Sequential edits to a 65-residue minibinder against a hemerythrin domain-containing protein

The target is a hemerythrin domain-containing protein from an Acidobacteriota bacterium.

Target sequence: MELRRLIASAKTTIRVNGARGAHASNAMKRHPGLVPLSRDHHHGLVLARRLILGRSTNPRADWPAERAQQVARLIDFFETDLRRHFEIEEAHVFPAAARDVRDGASRTRALIAEHEVMRGMVRDLLADPTSRLAERLTAFGELLETHIHTEERILFEQMQAACEPEVLEDLGARIADAAADTPGCRL

Starting binder sequence: MSEKEKEFWKEVEEIIEDAKFKVWLYELYLDIESSEEAEKKYSKFVEDTIDEMVEKIEELVKKFR

Both the structures and the effects on binding reported here are computed predictions; none has been measured at the bench.

The starting design serves as the first running best. The first mutant combines isoleucine 50 to tyrosine with isoleucine 57 to tyrosine, both on the binder's second helix. Ile50 packs against target Lys11, Ile14 and Arg15, and Ile57 against target Leu3 and Ile7. Following this pair of edits, the complex with the target is predicted to be far less stable, and the starting design is kept. Neither tyrosine can be placed reliably, so no new contacts can be read. A likely reason is that the larger, more polar side chains do not fit where the isoleucines sat.

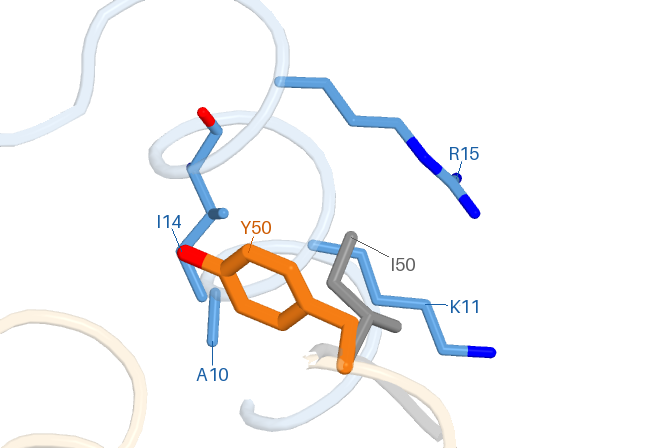
Close-up of isoleucine 50 to tyrosine, the variant laid onto the earlier design's pose, with the old side chain gray, the new one orange and target Ala10, Lys11, Ile14 and Arg15 blue. In every panel, a dashed line is a polar contact in that particular model; some don't hold up in repeat predictions, and the text doesn't count them.

The next mutant changes tyrosine 26 to alanine on the binder's first helix, where Tyr26 packs against target His42. The variant's predicted binding to the target parallels the running best, which stays as it was. Ala26 still touches His42, and small gains and losses elsewhere roughly offset. The aromatic ring therefore seems to contribute little here.

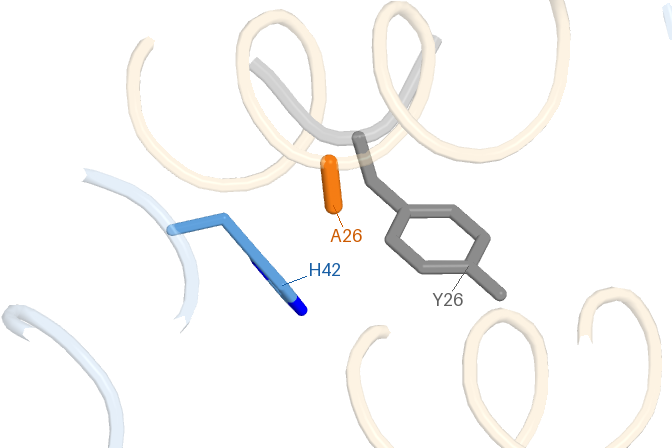
Close-up of tyrosine 26 to alanine, with target His42.

Another mutant pairs phenylalanine 21 to methionine with leucine 30 to methionine, both on the first helix. Phe21 packs against target Leu45, Ile148, His149, Glu152 and Arg153, while Leu30 only grazes target Arg20. After these edits, the binder is predicted to bind more loosely, and the running best is unchanged. Neither methionine has a dependable position in the model. Losing the aromatic ring at 21 may matter, but the two edits are not separated.

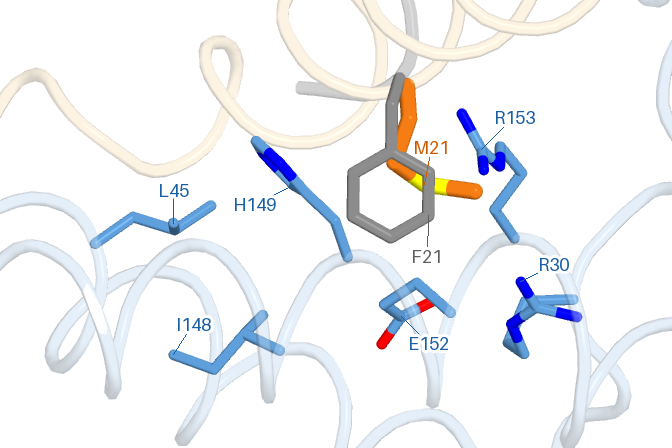
Close-up of phenylalanine 21 to methionine, with target Arg30, Leu45, Ile148, His149, Glu152 and Arg153.

Aspartate 31 to tryptophan follows, near the end of the first helix. Asp31 makes no steady contact with the target. Aspartate 31 to tryptophan on the binder: predicted binding well up vs. the running best, so this edit is carried forward. The whole pose shifts. The Trp31 side chain packs against target Arg30 and Arg153, and its backbone hydrogen-bonds with the backbone of Arg30. The large aromatic surface probably helps by covering the arginine side chains.

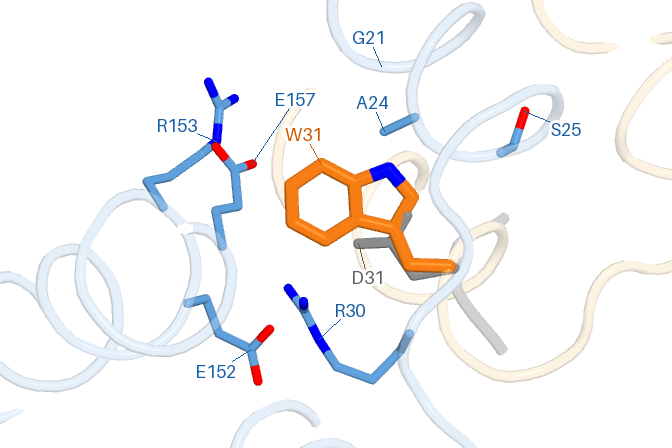
Close-up of aspartate 31 to tryptophan, the old binder laid onto the new pose, with target Gly21, Ala24, Ser25, Arg30, Glu152, Arg153 and Glu157.

On this new background, tyrosine 29 to histidine is combined with methionine 53 to asparagine. Tyr29, on the first helix, has only slight contact with target His42; Met53, on the second, packs against target Ala10. Carrying both edits, the binder is probably a much weaker binder than the running best, by prediction, and is set aside. His29 touches His42 as lightly as before. Asn53 moves to target Ile14, while binder Trp9 and Val12 lose Leu3 and Ile16 loses Leu6. Polar asparagine may suit this apolar patch poorly, though the pair leaves the cause open.

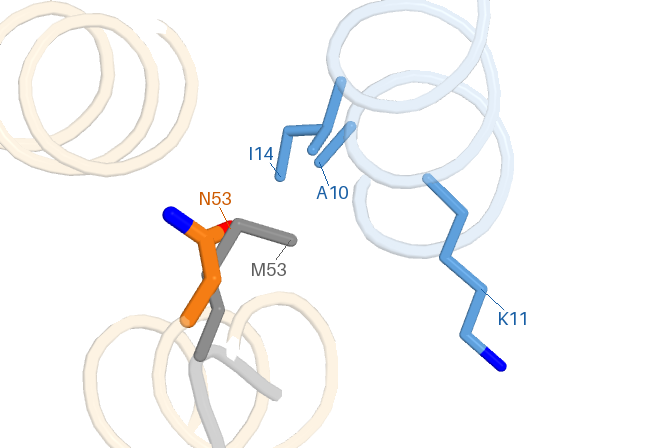
Close-up of methionine 53 to asparagine, with target Ala10, Lys11 and Ile14.

Phenylalanine 21 to proline is then tried alone. In the running best, Phe21 packs against target Leu45 and Arg49. As long as this edit is included, the binder is predicted to underperform the running best by a wide margin, and it is not kept. The model offers no trustworthy placement for Pro21. Proline tends to break helices, and it also removes the aromatic ring, so either effect could be responsible.

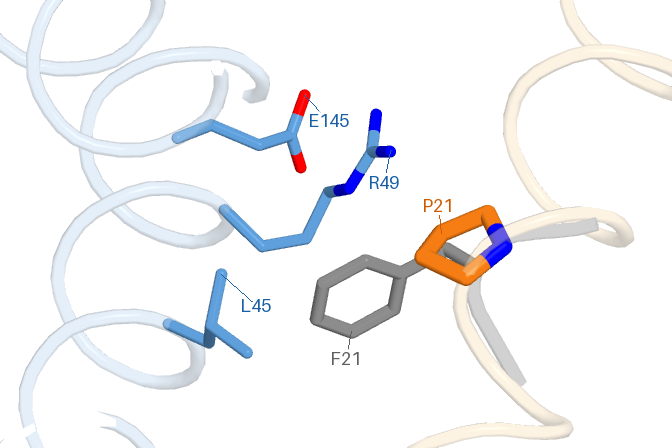
Close-up of phenylalanine 21 to proline, the variant laid onto the earlier design's pose, with target Leu45, Arg49 and Glu145.

The same position next receives phenylalanine 21 to tryptophan, together with isoleucine 57 to valine. Phe21 packs against target Leu45 and Arg49, and Ile57 against target Leu3 and Ile7. Following these edits, the complex with the target is predicted to be less stable, and the running best stands. Trp21 keeps Arg49 and gains a hydrogen bond to Glu145 but loses Leu45; Val57 keeps both its contacts. The lost Leu45 packing may outweigh the new hydrogen bond.

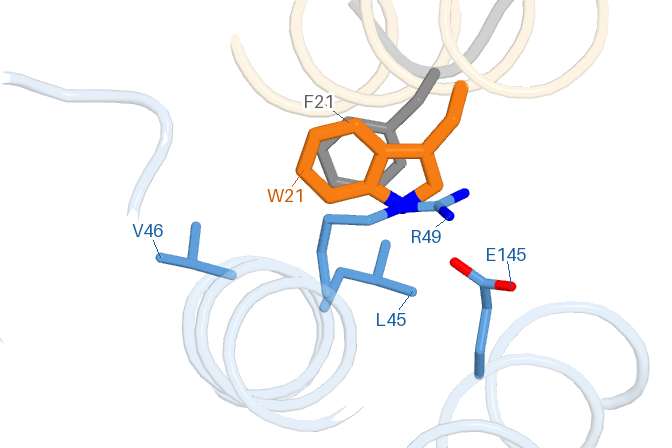
Close-up of phenylalanine 21 to tryptophan, with target Leu45, Val46, Arg49 and Glu145.

Glutamate 27 to asparagine is joined to glutamate 39 to arginine. Glu27, on the first helix, forms a salt bridge with target Arg153; Glu39, at the start of the second, has no steady target contact. The double variant's predicted binding to the target falls far short of the running best, which is retained. Asn27 only grazes target Asn17 and Gly21, and Arg39 only grazes Gly21 and Ala24. The shorter, uncharged asparagine probably gives up the useful link to Arg153.

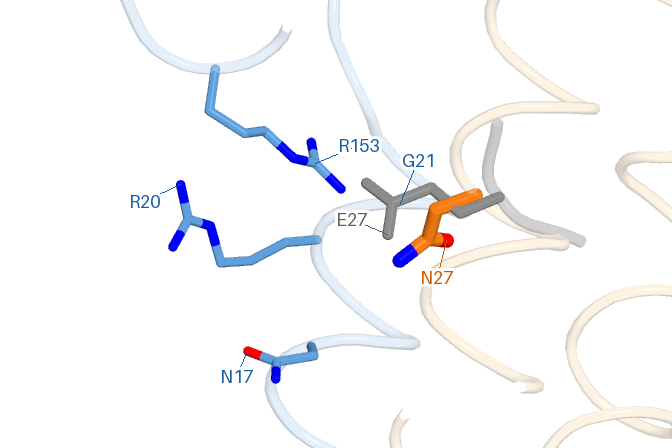
Close-up of glutamate 27 to asparagine, with target Asn17, Arg20, Gly21 and Arg153.

Glutamate 47 to leucine is a single edit on the second helix, where Glu47 forms a salt bridge with target Arg15. After it, the binder is predicted to bind more loosely, and the edit is dropped. Leu47 has only slight contact with Arg15, and packing is also lost between binder Val23 and target Ile14, Trp31 and Arg30, and Ser34 and Lys29. Leucine has no charge to pair with Arg15, which probably accounts for part of the loss.

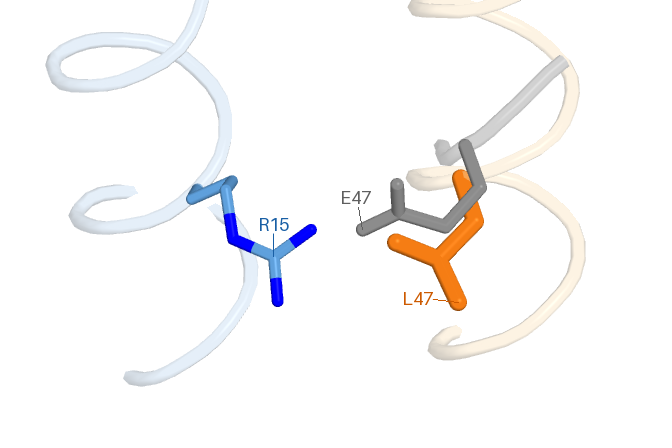
Close-up of glutamate 47 to leucine, with target Arg15.

Glutamate 33 to proline now accompanies glutamate 39 to arginine. Glu33, on the first helix, forms a salt bridge with target Arg39, while the binder's own Glu39 still lacks a steady contact. Glutamate 33 to proline with glutamate 39 to arginine on the binder: predicted binding far down vs. the running best, which remains in place. Neither new residue is positioned with confidence. Proline may disturb the helix as well as removing the charge that faces Arg39.

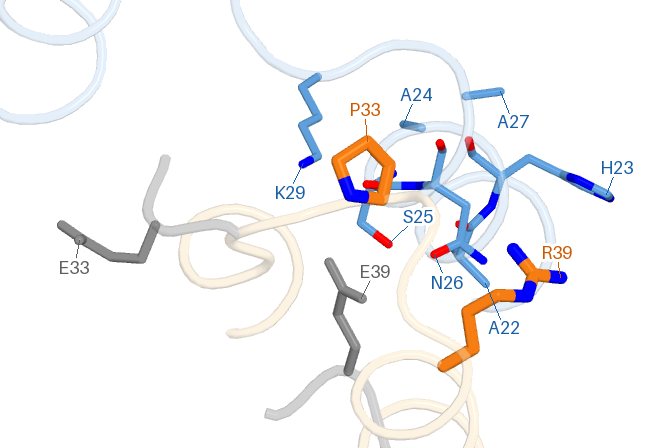
Close-up of glutamate 33 to proline and glutamate 39 to arginine, the variant laid onto the earlier design's pose, with target Ala22 to Ala27 and Lys29.

Glutamate 17 to asparagine is paired with leucine 28 to methionine, both on the first helix. Glu17 lightly touches target Arg49; Leu28 packs against target His41, His42 and Glu152. Carrying these edits, the binder is probably a weaker binder than the running best, by prediction, and it goes no further. Asn17 has no steady contact, whereas Met28 keeps its neighbors and adds Leu45. Trp31 loses its contacts with Arg30, which may explain the result better than anything at position 28.

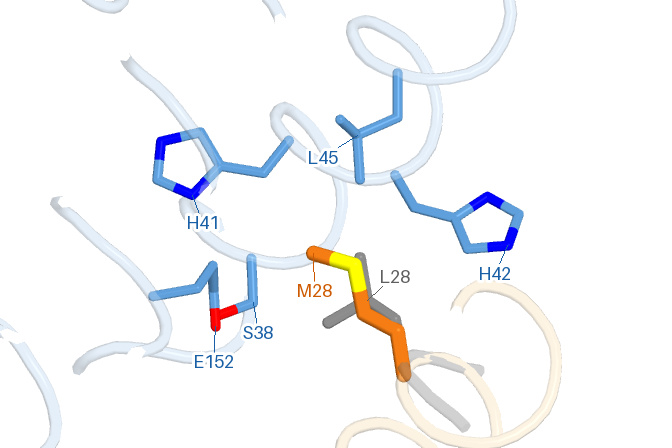
Close-up of leucine 28 to methionine, with target Ser38, His41, His42, Leu45 and Glu152.

Glutamate 13 to tyrosine comes with glutamate 27 to glutamine, again on the first helix. Glu13 has no steady target contact, and Glu27 forms the salt bridge with target Arg153. As long as both edits are included, the binder is predicted to outbind the running best, and both are carried forward. Tyr13 packs against target Leu6. The Gln27 side chain hydrogen-bonds to Arg153 and to the backbone of Asn17, and packs against Gly21. Added aromatic surface beside Leu6 is one plausible benefit, but the edits' shares cannot be divided.

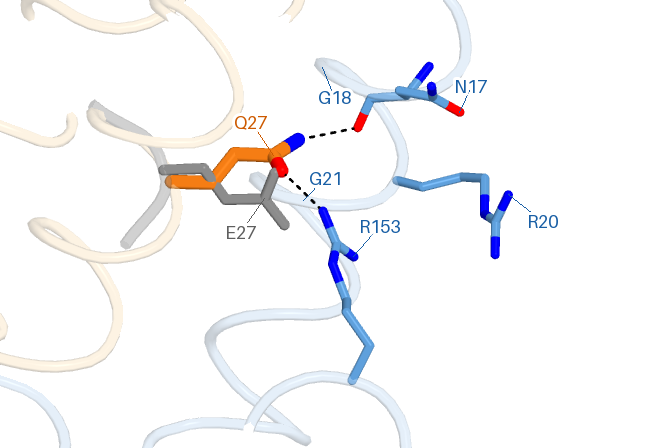
Close-up of glutamate 27 to glutamine, with target Asn17, Gly18, Arg20, Gly21 and Arg153.

Tryptophan 31 to tyrosine is tested with glutamate 33 to glutamine. Trp31 packs against target Arg30 and Arg153 and has its backbone hydrogen bond with Arg30; Glu33 forms the salt bridge with target Arg39. Following these edits, the complex with the target is predicted to be about equally stable, and the running best is kept. Tyr31 retains the backbone bond but packs against Met28 instead, and Gln33 barely reaches Arg39. A smaller aromatic residue seems tolerable at 31, unless the two edits mask each other.

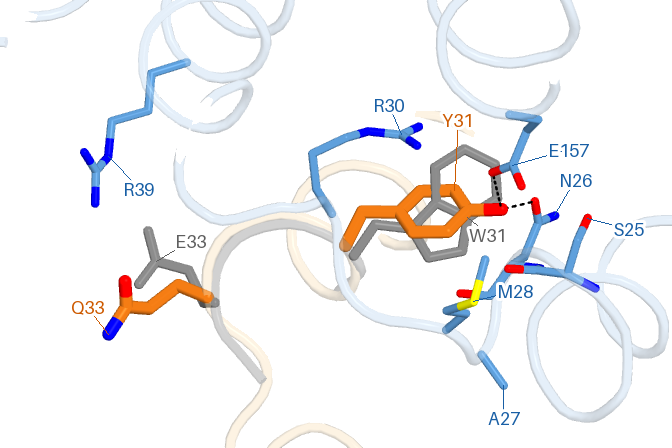
Close-up of tryptophan 31 to tyrosine and glutamate 33 to glutamine, with target Ser25 to Met28, Arg30, Arg39 and Glu157.

Leucine 30 to serine is combined with valine 46 to arginine. Leu30, on the first helix, has no steady target contact; Val46, on the second, lightly touches target Ile14, Arg15 and Gly18. The double variant's predicted binding to the target outperforms the running best, and both edits are carried forward. Ser30 only grazes Met28, but Arg46 packs firmly against Ile14 and Arg15. This comes despite losing the Trp31 packing on Arg153, the Glu33 salt bridge and a hydrogen bond from binder Tyr42 to the backbone of Gly18. The longer arginine side chain probably covers more of the target, even beside a like-charged residue.

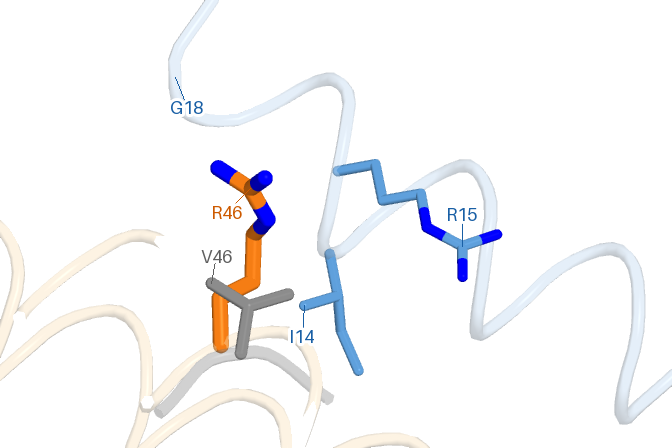
Close-up of valine 46 to arginine, with target Ile14, Arg15 and Gly18.

Isoleucine 32 to glutamine is made with serine 34 to glutamate. Ile32, late in the first helix, packs against target Ser38 and Arg39. Ser34, in the loop between the helices, packs against target Lys29, and its side chain hydrogen-bonds to the backbone of Arg30. After these edits, the binder is predicted to bind much more loosely, and neither is kept. The pose shifts: Gln32 now packs against Val35, and Glu34 barely meets Arg20. Loss of the small serine's contacts may contribute, as may the more polar residue at 32.

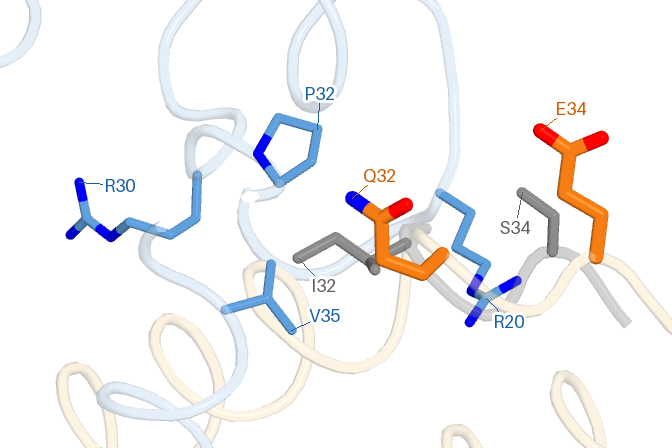
Close-up of isoleucine 32 to glutamine and serine 34 to glutamate, the old binder laid onto the new pose, with target Arg20, Arg30, Pro32 and Val35.

Tyrosine 13 to glutamate is coupled with serine 34 to glycine. Tyr13 packs against target Leu6, and Ser34 keeps its contacts with target Lys29 and the Arg30 backbone. Tyrosine 13 to glutamate with serine 34 to glycine on the binder: predicted binding far down vs. the running best, which is unchanged. Glu13 has no steady contact and Gly34 only grazes Lys29. Glycine has no side chain with which to replace serine's hydrogen bond, a likely part of the loss.

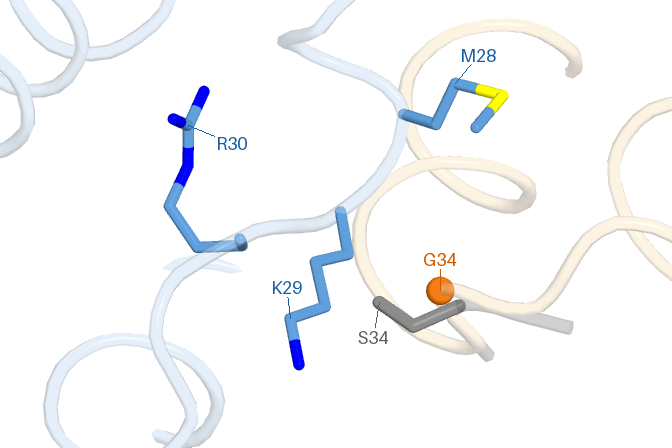
Close-up of serine 34 to glycine, with target Met28, Lys29 and Arg30.

Leucine 28 to phenylalanine is introduced with glutamate 39 to tyrosine. Leu28 packs against target His41, His42 and Glu152, and the binder's Glu39 lightly touches target Met28. Carrying both edits, the binder is probably a much weaker binder than the running best, by prediction, and is rejected. Phe28 keeps those contacts and adds Leu45, while Tyr39 has no steady contact. Binder Phe21 loses Leu45, and Trp24 trades Glu152 and Arg153 for His149. The bulkier ring at 28 may crowd its neighbors, but the contacts do not settle the matter.

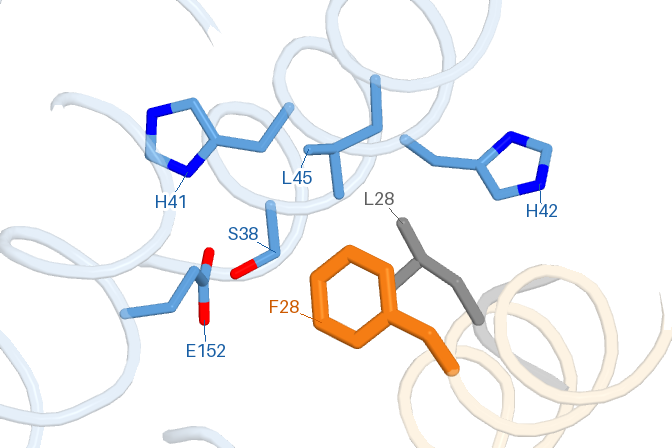
Close-up of leucine 28 to phenylalanine, with target Ser38, His41, His42, Leu45 and Glu152.

The best design overall is therefore the one carrying Tyr13, Gln27, Ser30, Trp31 and Arg46, predicted to bind far more strongly than the starting design.

Final binder sequence: MSEKEKEFWKEVYEIIEDAKFKVWLYQLYSWIESSEEAEKKYSKFREDTIDEMVEKIEELVKKFR

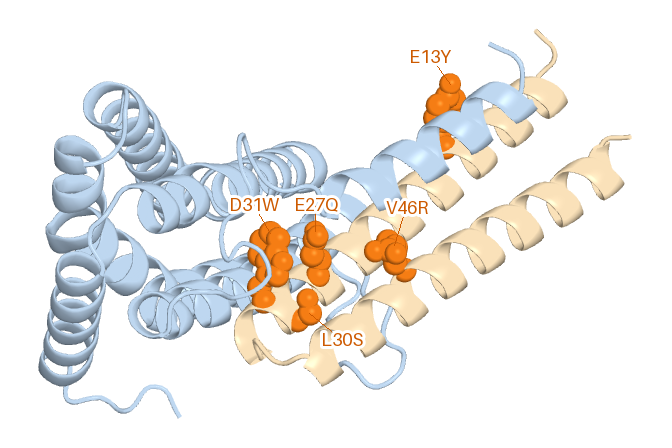
The whole final complex, target pale blue and binder pale orange, with the side chains that differ from the starting design shown as orange spheres.

The predictions favor a binder whose two helices cover an apolar strip of the target and engage the arginines around it. Along target Leu3, Leu6, Ile7, Ala10 and Ile14, the final design places Trp9, Val12, Tyr13, Ile16, Val23, Ile50, Met53 and Ile57. Tyrosines at 50 and 57 together, or asparagine at 53 alongside another edit, go with large predicted losses, so apolar side chains of moderate size look safest at these three positions. Position 21 favors phenylalanine: methionine, proline and tryptophan all fare worse, though only proline is tested alone. Leucine remains the best choice seen at 28, with the caveat that both alternatives came with a second edit.

Around the arginines, a large aromatic residue at 31 is the clearest gain, and tyrosine may serve nearly as well as tryptophan. Glutamate at 47 suits Arg15, and position 27 wants a side chain long enough to reach Arg153, with glutamine favored over asparagine. Arginine at 46 appears useful for its reach, although it arrived with Ser30. Serine at 34 looks worth keeping, since both replacements accompany large losses. Proline within the first helix is best avoided, as is trading away contacts with the arginines without gaining others. Tyr26, by contrast, appears free to change.